How does a helical binder hold a surface that is both greasy and acidic? The site on this S-layer homology domain-containing protein from Lysinibacillus mixes leucines and a phenylalanine with glutamates and exposed backbone, so a partner must cover the hydrophobic groups while satisfying the polar ones.

The target sequence: MDSHWTKEIVEELATLEIIQGYEHGTFRPNEPISRMHVAVLFARTFEFESIRSAKVFSDIAPKPIYYEEINTLQQGGIIDGWGDTFRPLEAITCAQVAKILAKTLQLTSEGTSSFSDVSSNHWSTDYIAALEQVEIALGSNGEFYPKTPVTRAELATFLFRALQF

The starting binder, an 82-residue minibinder: MSLEEMISQERAADIIMAGVRRRLERFERRYREALAAGDRAAAEEYAAKYERALRLLERAERRRRELRRWRRRYRRRGRRRR

The predicted pose of the binder on its target:
Amino acid sequence: MDSHWTKEIVEELATLEIIQGYEHGTFRPNEPISRMHVAVLFARTFEFESIRSAKVFSDIAPKPIYYEEINTLQQGGIIDGWGDTFRPLEAITCAQVAKILAKTLQLTSEGTSSFSDVSSNHWSTDYIAALEQVEIALGSNGEFYPKTPVTRAELATFLFRALQF
Amino acid sequence: MSLEEMISQERAADIIMAGVRRRLERFERRYREALAAGDRAAAEEYAAKYERALRLLERAERRRRELRRWRRRYRRRGRRRR
Repeated sequence: MDSHWTKEIVEELATLEIIQGYEHGTFRPNEPISRMHVAVLFARTFEFESIRSAKVFSDIAPKPIYYEEINTLQQGGIIDGWGDTFRPLEAITCAQVAKILAKTLQLTSEGTSSFSDVSSNHWSTDYIAALEQVEIALGSNGEFYPKTPVTRAELATFLFRALQF
Repeated sequence: MSLEEMISQERAADIIMAGVRRRLERFERRYREALAAGDRAAAEEYAAKYERALRLLERAERRRRELRRWRRRYRRRGRRRR
């Protein structure tokens, strides 16, 4: 059931050339996705206006295959990193995806999240609440799992819901 | 829903439409290139991609119109009427 449901979403996003589909191998729906790959995906999905100068990240080599995509999000004010690092190979968490997506869509909410595992004083609560209000973040059994690495299938689902807004 | 939240959702629809329009332009260009190359299979592929992207654009446009009508009614309700 999960792979069947994920398959339709993955195929739609692949048709739109947002993600690579099943035709070139397995999708690997339950694998975590790296921060670098999420940056690439968002840079290729949405348009960003540069609002700040490029930041040099010590852990991103000049002109790597994905350097431009990371800079697009950083200059758009979407990602900040930690001091002078981006942490490109780290698995991204659900809270971090919520921040990137809410900022990309410029969504705001005046309420707080209804998810039982999202603290009202956590840095992600406003982003998660904004996605919940528009039904992009639906959670599971009243929980969002903000600190859990997001899987490839879960990321595809967030993007599909965003495009179907 | 507050007025600020309505404006934010209109903006989200605009952002989605911009990304979808970029895809429509790319798929149209590749369709024309495929026709010029005589590559019928590629042309059919890009026409299908274009049609799916067009559905997303139409959905986002409908959502934006709905939010604008809602916001205009909200502002009229916030002022004395007759």

All structures here are computed, and every change in binding is a prediction rather than a measurement.

The binder's first helix runs from the target's Glu110, past Leu105 and Phe165, to Glu17, while its second meets the target's Thr15, Leu16 and Leu163. Each variant is built on and compared with the reference, the best design so far.

What is the binding outcome of E4G, S8E, A12P and R52L? A large predicted reduction. Pro12 keeps alanine's contacts with the target's Leu105, Leu107 and Phe165, but proline tends to distort a helix. Glu8 gives up serine's hydrogen bond to the target's Thr108 backbone, though it still bonds to that residue, and the binder's Ser2 and Glu5 lose their bonds to Glu110. Wider packing by Leu52 apparently cannot compensate.

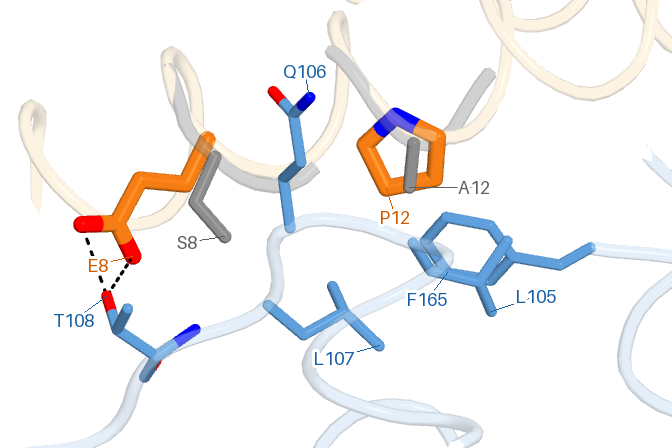
A12P and S8E beside the target's Leu105, Leu107, Thr108 and Phe165, with old side chains gray, new ones orange and target residues blue. Dashes in these pictures mark polar contacts in a single prediction; the text goes by what most predictions agree on, which may be fewer bonds.

Would you expect S2K, R22H and R30S to improve, impair or maintain binding? They likely impair it. Lys2 gains a salt bridge to the target's Glu110, but Ser30 gives up the one to Glu17, and His22 only grazes the Glu47 that arginine lay against. Lost contact with those acids may outweigh the gain.

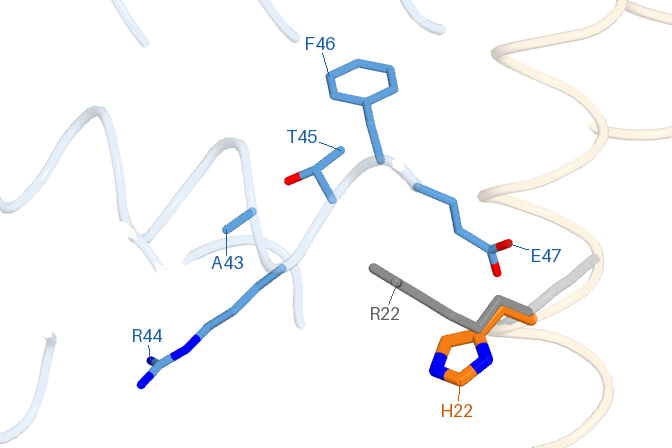
R22H near the target's Ala43, Phe46 and Glu47.

Do E5D, R22Y and F27L compromise recognition of the target? Yes, severely in the prediction, which finds no reliable placement for the binder. The binder's Glu5 had bonded to the target's Gln133 and Glu110 backbone, and aspartate may be too short for that. Yet the Arg22 contact with the target's Glu47 and the Phe27 packing on Leu16 are also at stake.

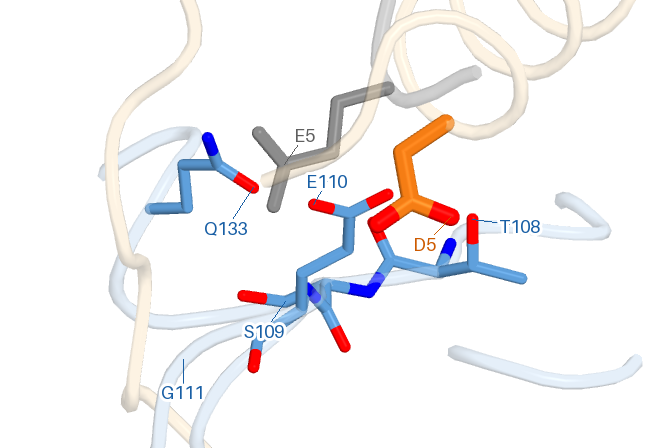
E5D overlaid on the reference pose, near the target's Ser109, Glu110 and Gln133.

What happens to binding with E4A, I16T and R26Y? It is predicted to fall steeply. The binder's Ile16 had covered the target's Leu105 and Phe165, whereas the smaller, polar threonine rests on Leu163. Tyr26 reduces a salt bridge with the target's Glu17 to a hydrogen bond. Both could cost more than Ala4 saves by removing a negative charge beside the target's Glu110.

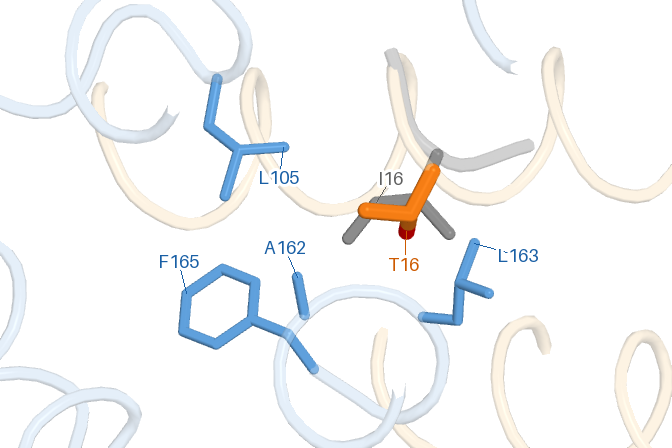
I16T among the target's Leu105, Leu163 and Phe165.

Are E4S, S8L and A13V likely to help, hurt or change nothing? They probably hurt. Val13 gains packing on the target's Phe165, but Leu8 has no hydroxyl to offer the Thr108 backbone. The binder's Ser2 and Glu5 again lose their bonds to Glu110, suggesting that the start of the helix has loosened.

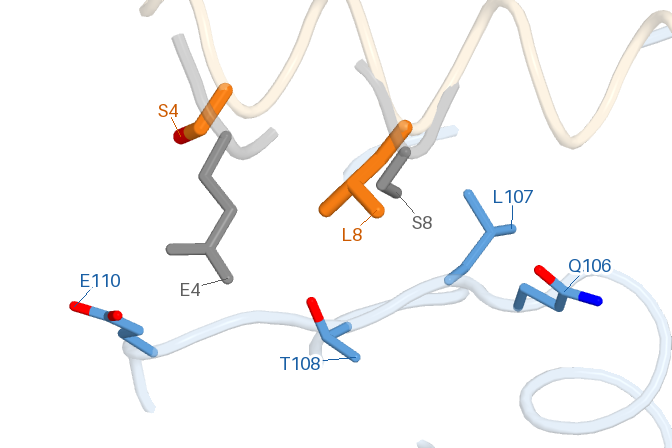
S8L and E4S facing the target's Leu107, Thr108 and Glu110.

Does recognition suffer with E5Y, S8W, G19Q and R59Y? Yes, the predicted loss is large, and the binding pose becomes uncertain. Aromatic rings replace the binder's Glu5, Ser8 and Arg59, all of which bonded to target backbone, and glutamine adds bulk near the target's Thr45. Crowding is plausible, but no single mutation can be blamed.

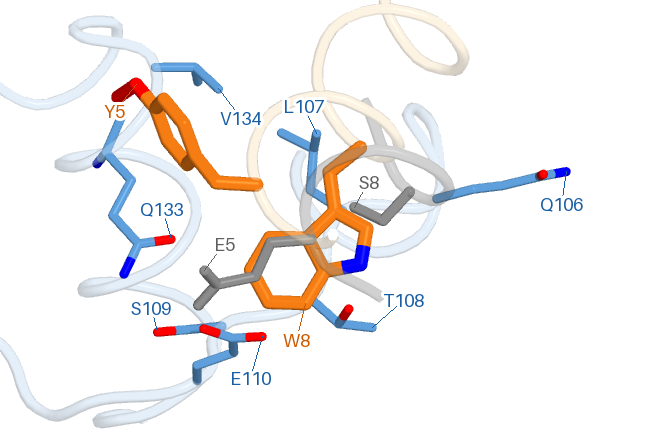
E5Y and S8W by the target's Thr108, Glu110 and Gln133.

What do A13V, L56R and R59I do to binding? They reduce it sharply in the model, leaving no dependable pose. L56R puts a charge where leucine nestled against the target's Leu16 and Leu163, and isoleucine cannot repeat the binder's Arg59 bond to the Gln164 backbone. Each side chain seems to have the chemistry the other's position needs.

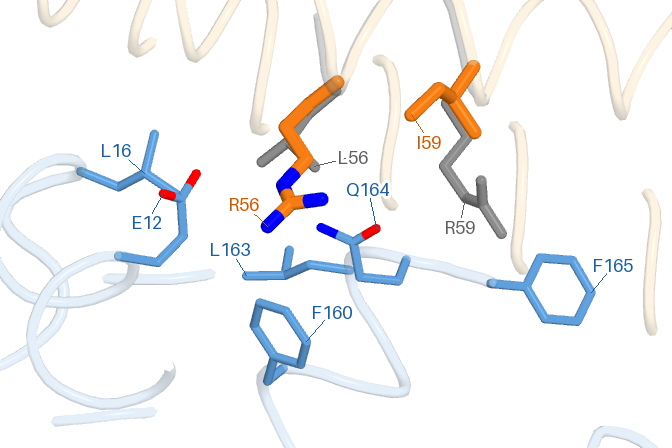
L56R and R59I superimposed on the reference pose, near the target's Leu16, Leu163 and Gln164.

Will R23K, R26K, A48Y and L57F improve, impair or maintain binding? They likely improve it. Lys26 preserves the salt bridge to the target's Glu17. Lys23 bonds to the backbone of the target's Leu16 and Glu17, where arginine reached Leu16, Arg44 and Thr45, and the binder's Arg22 gains bonds to the Ala43 and Phe46 backbone. Tyr48 adds packing on the target's Thr15, while Phe57 makes no lasting contact. The added bonds and packing may share the credit. This variant becomes the reference.

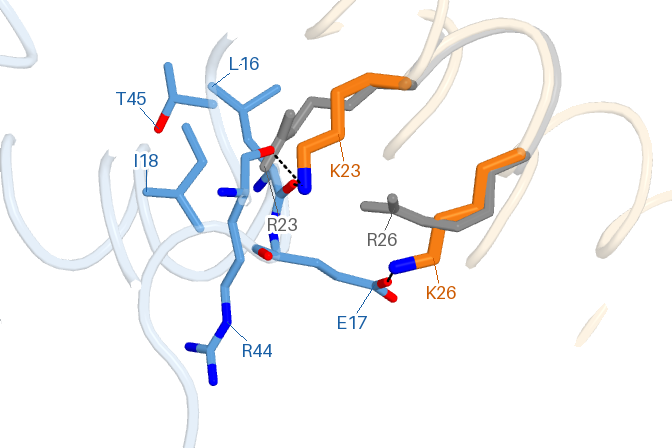
R23K and R26K beside the target's Leu16, Glu17, Arg44 and Thr45.

Is recognition compromised by M1Y, S8M, R52K and R63M? Yes, it is predicted to be far weaker. Lys52 keeps a salt bridge to the target's Glu12, but Met63 hardly reaches Phe165, which arginine covered. Met8 exchanges serine's backbone bonds for packing on the target's Leu107 and Thr108, and the binder's Glu5 slips off Ser109, much as it does beside Glu8 or Leu8.

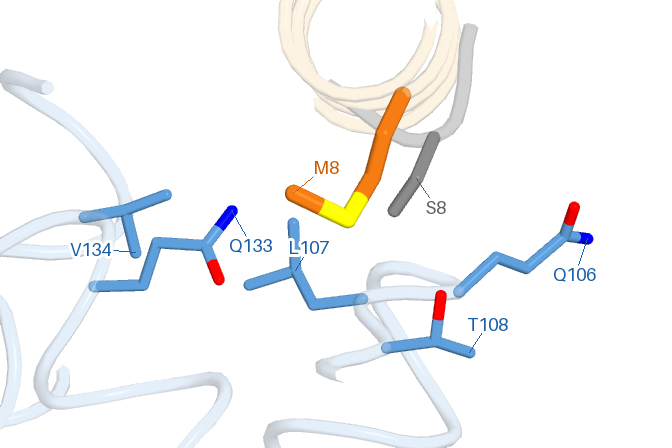
S8M against the target's Gln106, Leu107 and Thr108.

What is the outcome of E4R, R63K and E66Q? No meaningful shift in predicted binding. Arg4 turns a like-charge encounter with the target's Glu110 into a salt bridge, Lys63 still lies on Phe165, and position 66 stays out of contact. The new bridge may be worth little, or be offset by the other mutations. The reference stands.

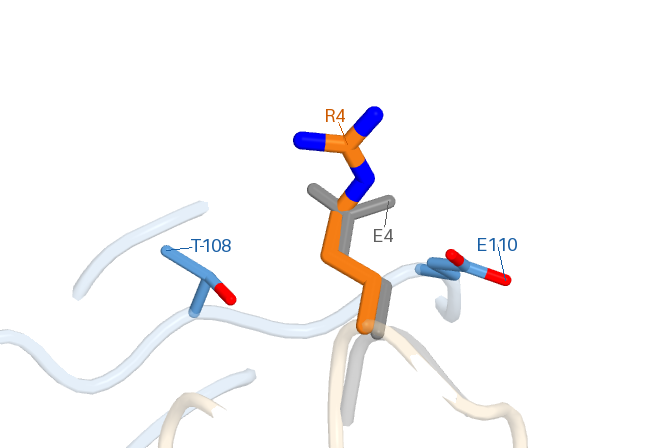
E4R near the target's Thr108 and Glu110.

Should E4K, E5R, F27N and R63Q strengthen, weaken or preserve binding? They likely weaken it greatly. Arg5 holds the target's Gln133 but abandons Ser109 and Glu110, and Lys4 only brushes Glu110. Asn27 loses the ring's packing on the target's Leu16 and Glu17, and Gln63 leaves Phe165. Removing charge repulsion seems a poor trade for that fit.

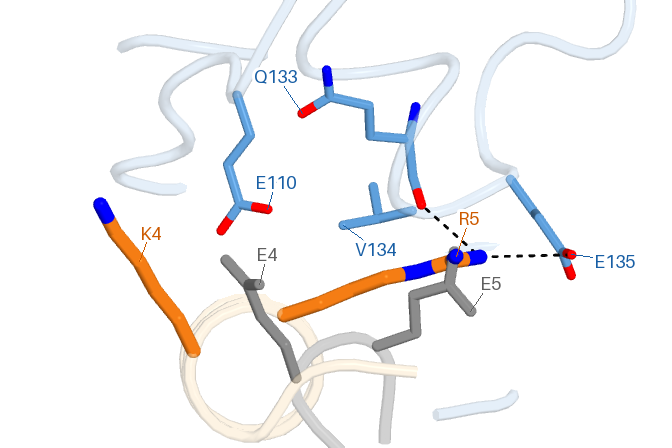
E5R and E4K near the target's Glu110 and Gln133, with the old binder overlaid on the new pose.

Do E4R, V20L and E61R compromise recognition? No, predicted recognition improves. Leu20 packs against the target's Leu163, which the shorter valine scarcely reached, and Arg4 again pairs with Glu110. Arg61 has no steady partner. Since E4R brought no net gain in other company, the extra hydrophobic contact is an appealing explanation, though it is never tested alone. This variant is the new reference.

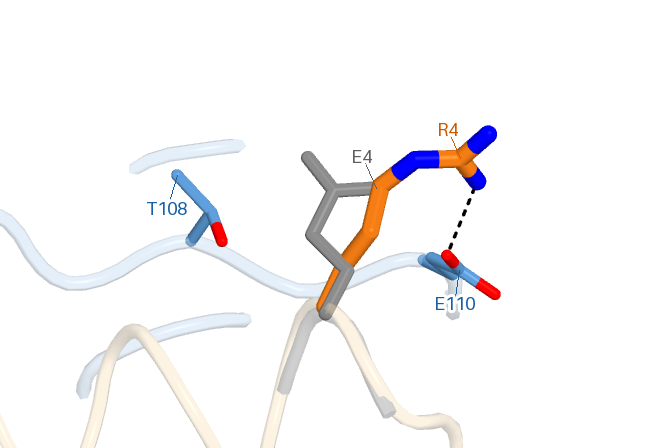
E4R with the target's Thr108 and Glu110.

How does binding respond to R11V, R22K and A53P? With a large predicted drop. Val11 loses arginine's hydrogen bond to the target's Gln106, and Lys22 trades bonds to the Ala43 and Phe46 backbone for a salt bridge with Glu47. Pro53 touches the target's Leu16 but may bend the second helix, where Tyr48 loses its hold on the target's Thr15.

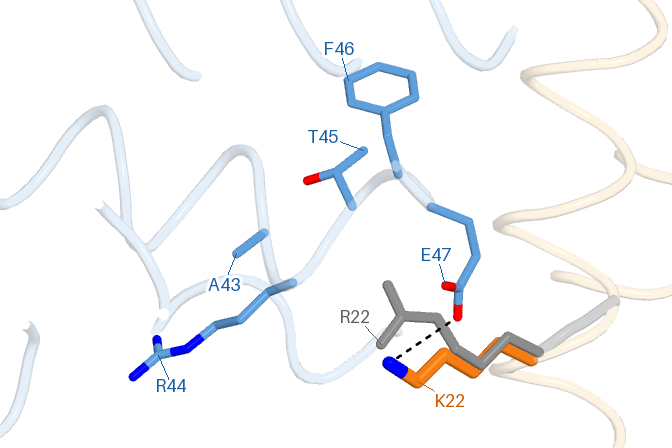
R22K beside the target's Ala43, Phe46 and Glu47.

Would S8R, A18L, R30M and R63F improve, impair or maintain binding? They likely impair it badly. Arg8 gains a salt bridge to the target's Glu110, Leu18 packs on Glu47, and Phe63 stays on Phe165. However, the binder loses its Ser8 and Glu5 bonds to target backbone, and Met30 cannot pair with the target's Glu17. A long side chain at position 8 again appears to displace Glu5.

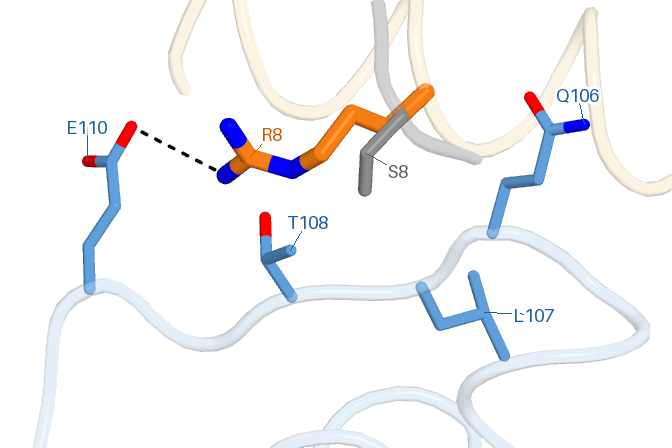
S8R near the target's Thr108 and Glu110.

Do M1P, Q9W and E45K disturb recognition? No, it is predicted to be essentially unaffected. Trp9 rests on the target's Gln133 and Val134, where glutamine rested on Val134 and Phe165, so one packing surface seems to replace another. Pro1 and Lys45 make no lasting contact. The reference is retained.

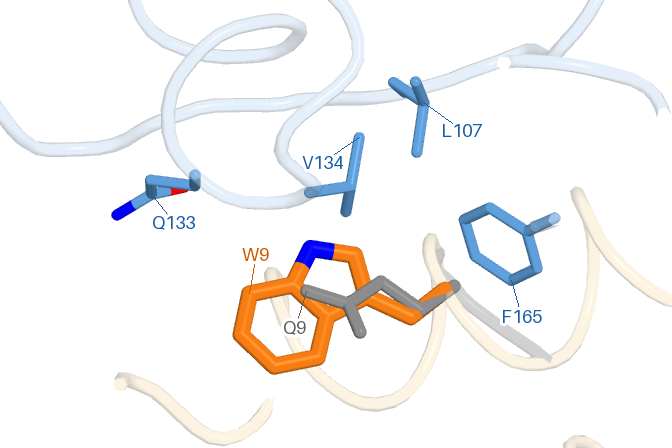
Q9W by the target's Gln133, Val134 and Phe165.

What is the binding outcome of S2E, E5K, A12F and L56R? A large predicted reduction, with no convincing bound arrangement. Phenylalanine may overfill the space that the binder's Ala12 occupied among the target's Leu105, Leu107 and Phe165. Arg56 again brings charge to a leucine contact, and the binder's Ser2 and Glu5, both bonded to the target's Glu110, are replaced too.

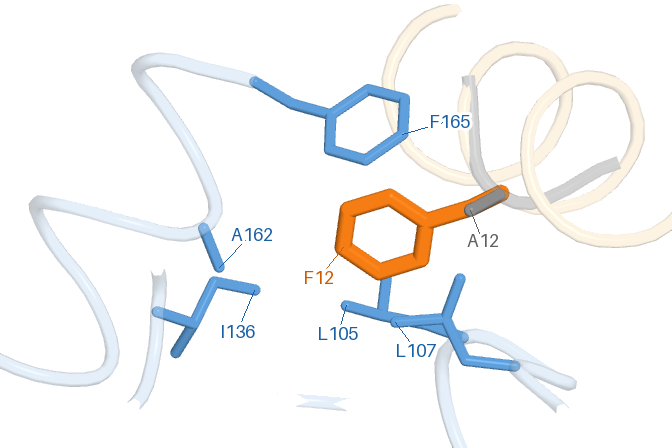
A12F laid over the reference pose, among the target's Leu105, Leu107 and Phe165.

Are Q9N, A12G and F27L likely to raise, lower or maintain affinity? They are expected to lower it greatly. Asn9 no longer reaches the target's Val134, Gly12 has little contact left with Leu105 and Phe165, and Leu27 loses Leu16. Each side chain shrinks, probably leaving gaps, and glycine may also destabilize the helix.

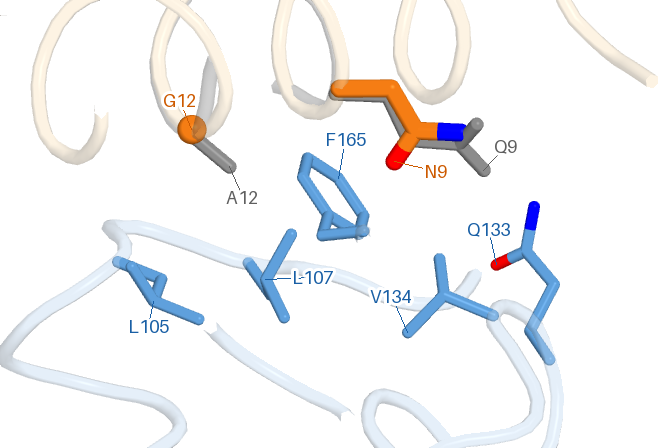
Q9N and A12G facing the target's Leu105, Val134 and Phe165.

Do L20N, K23Y, R63F and L67V compromise recognition? Yes, strongly, according to the prediction. Polar Asn20 all but loses the target's Leu163. Tyr23 packs on the target's Leu16, Ile18 and Thr45 and bonds to nearby backbone, but drops lysine's charge and its bonds to Leu16 and Glu17. Phe63 keeps the contact with the target's Phe165, while Val67 loses a marginal one. The changes at 20 and 23 seem the likelier causes.

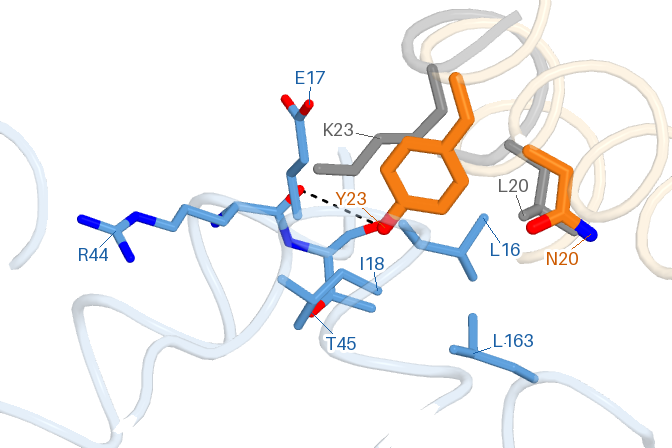
K23Y and L20N near the target's Leu16, Glu17, Thr45 and Leu163.

The best design therefore carries E4R, V20L, R23K, R26K, A48Y, L57F and E61R. It is predicted to bind better than the starting design, with a confidently modelled interface.

Its sequence: MSLREMISQERAADIIMAGLRRKLEKFERRYREALAAGDRAAAEEYAYKYERALRLFERARRRRRELRRWRRRYRRRGRRRR

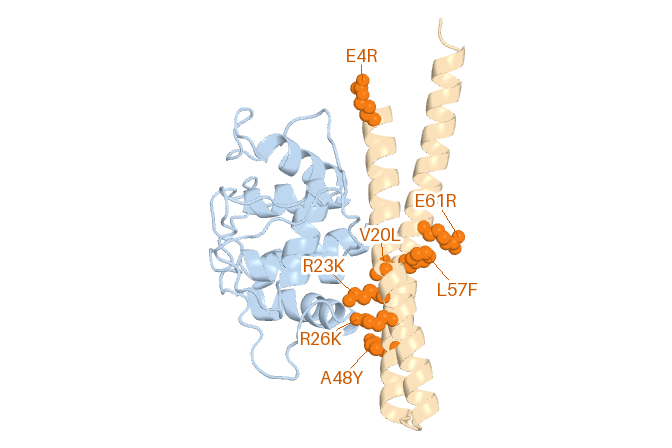
The final complex, with the target pale blue, the binder pale orange and the side chains that differ from the start as orange spheres.

So what does this target want? Since mutations always come in groups, each lesson is an inference. The predictions favor close hydrophobic packing: the binder's small Ala12, with Ile15 and Ile16, on the patch formed by the target's Leu105, Leu107 and Phe165, leucines at 20 and 56 against the target's Leu163, and Phe27 over its Leu16. Binder position 9 appears to accept glutamine or tryptophan, and position 63 arginine or lysine.

Around that core, the predictions favor the binder's Glu5, Ser8, Arg22, Lys23 and Arg59 bonding to target backbone, with positive side chains at 26, 30 and 49 facing the target's Glu17. They disfavor enlarging Ser8, replacing Glu5 despite its acidic neighbor, putting proline within a helix, and making the hydrophobic contacts smaller or more polar. In these models, a new salt bridge does not make up for lost packing and backbone hydrogen bonds.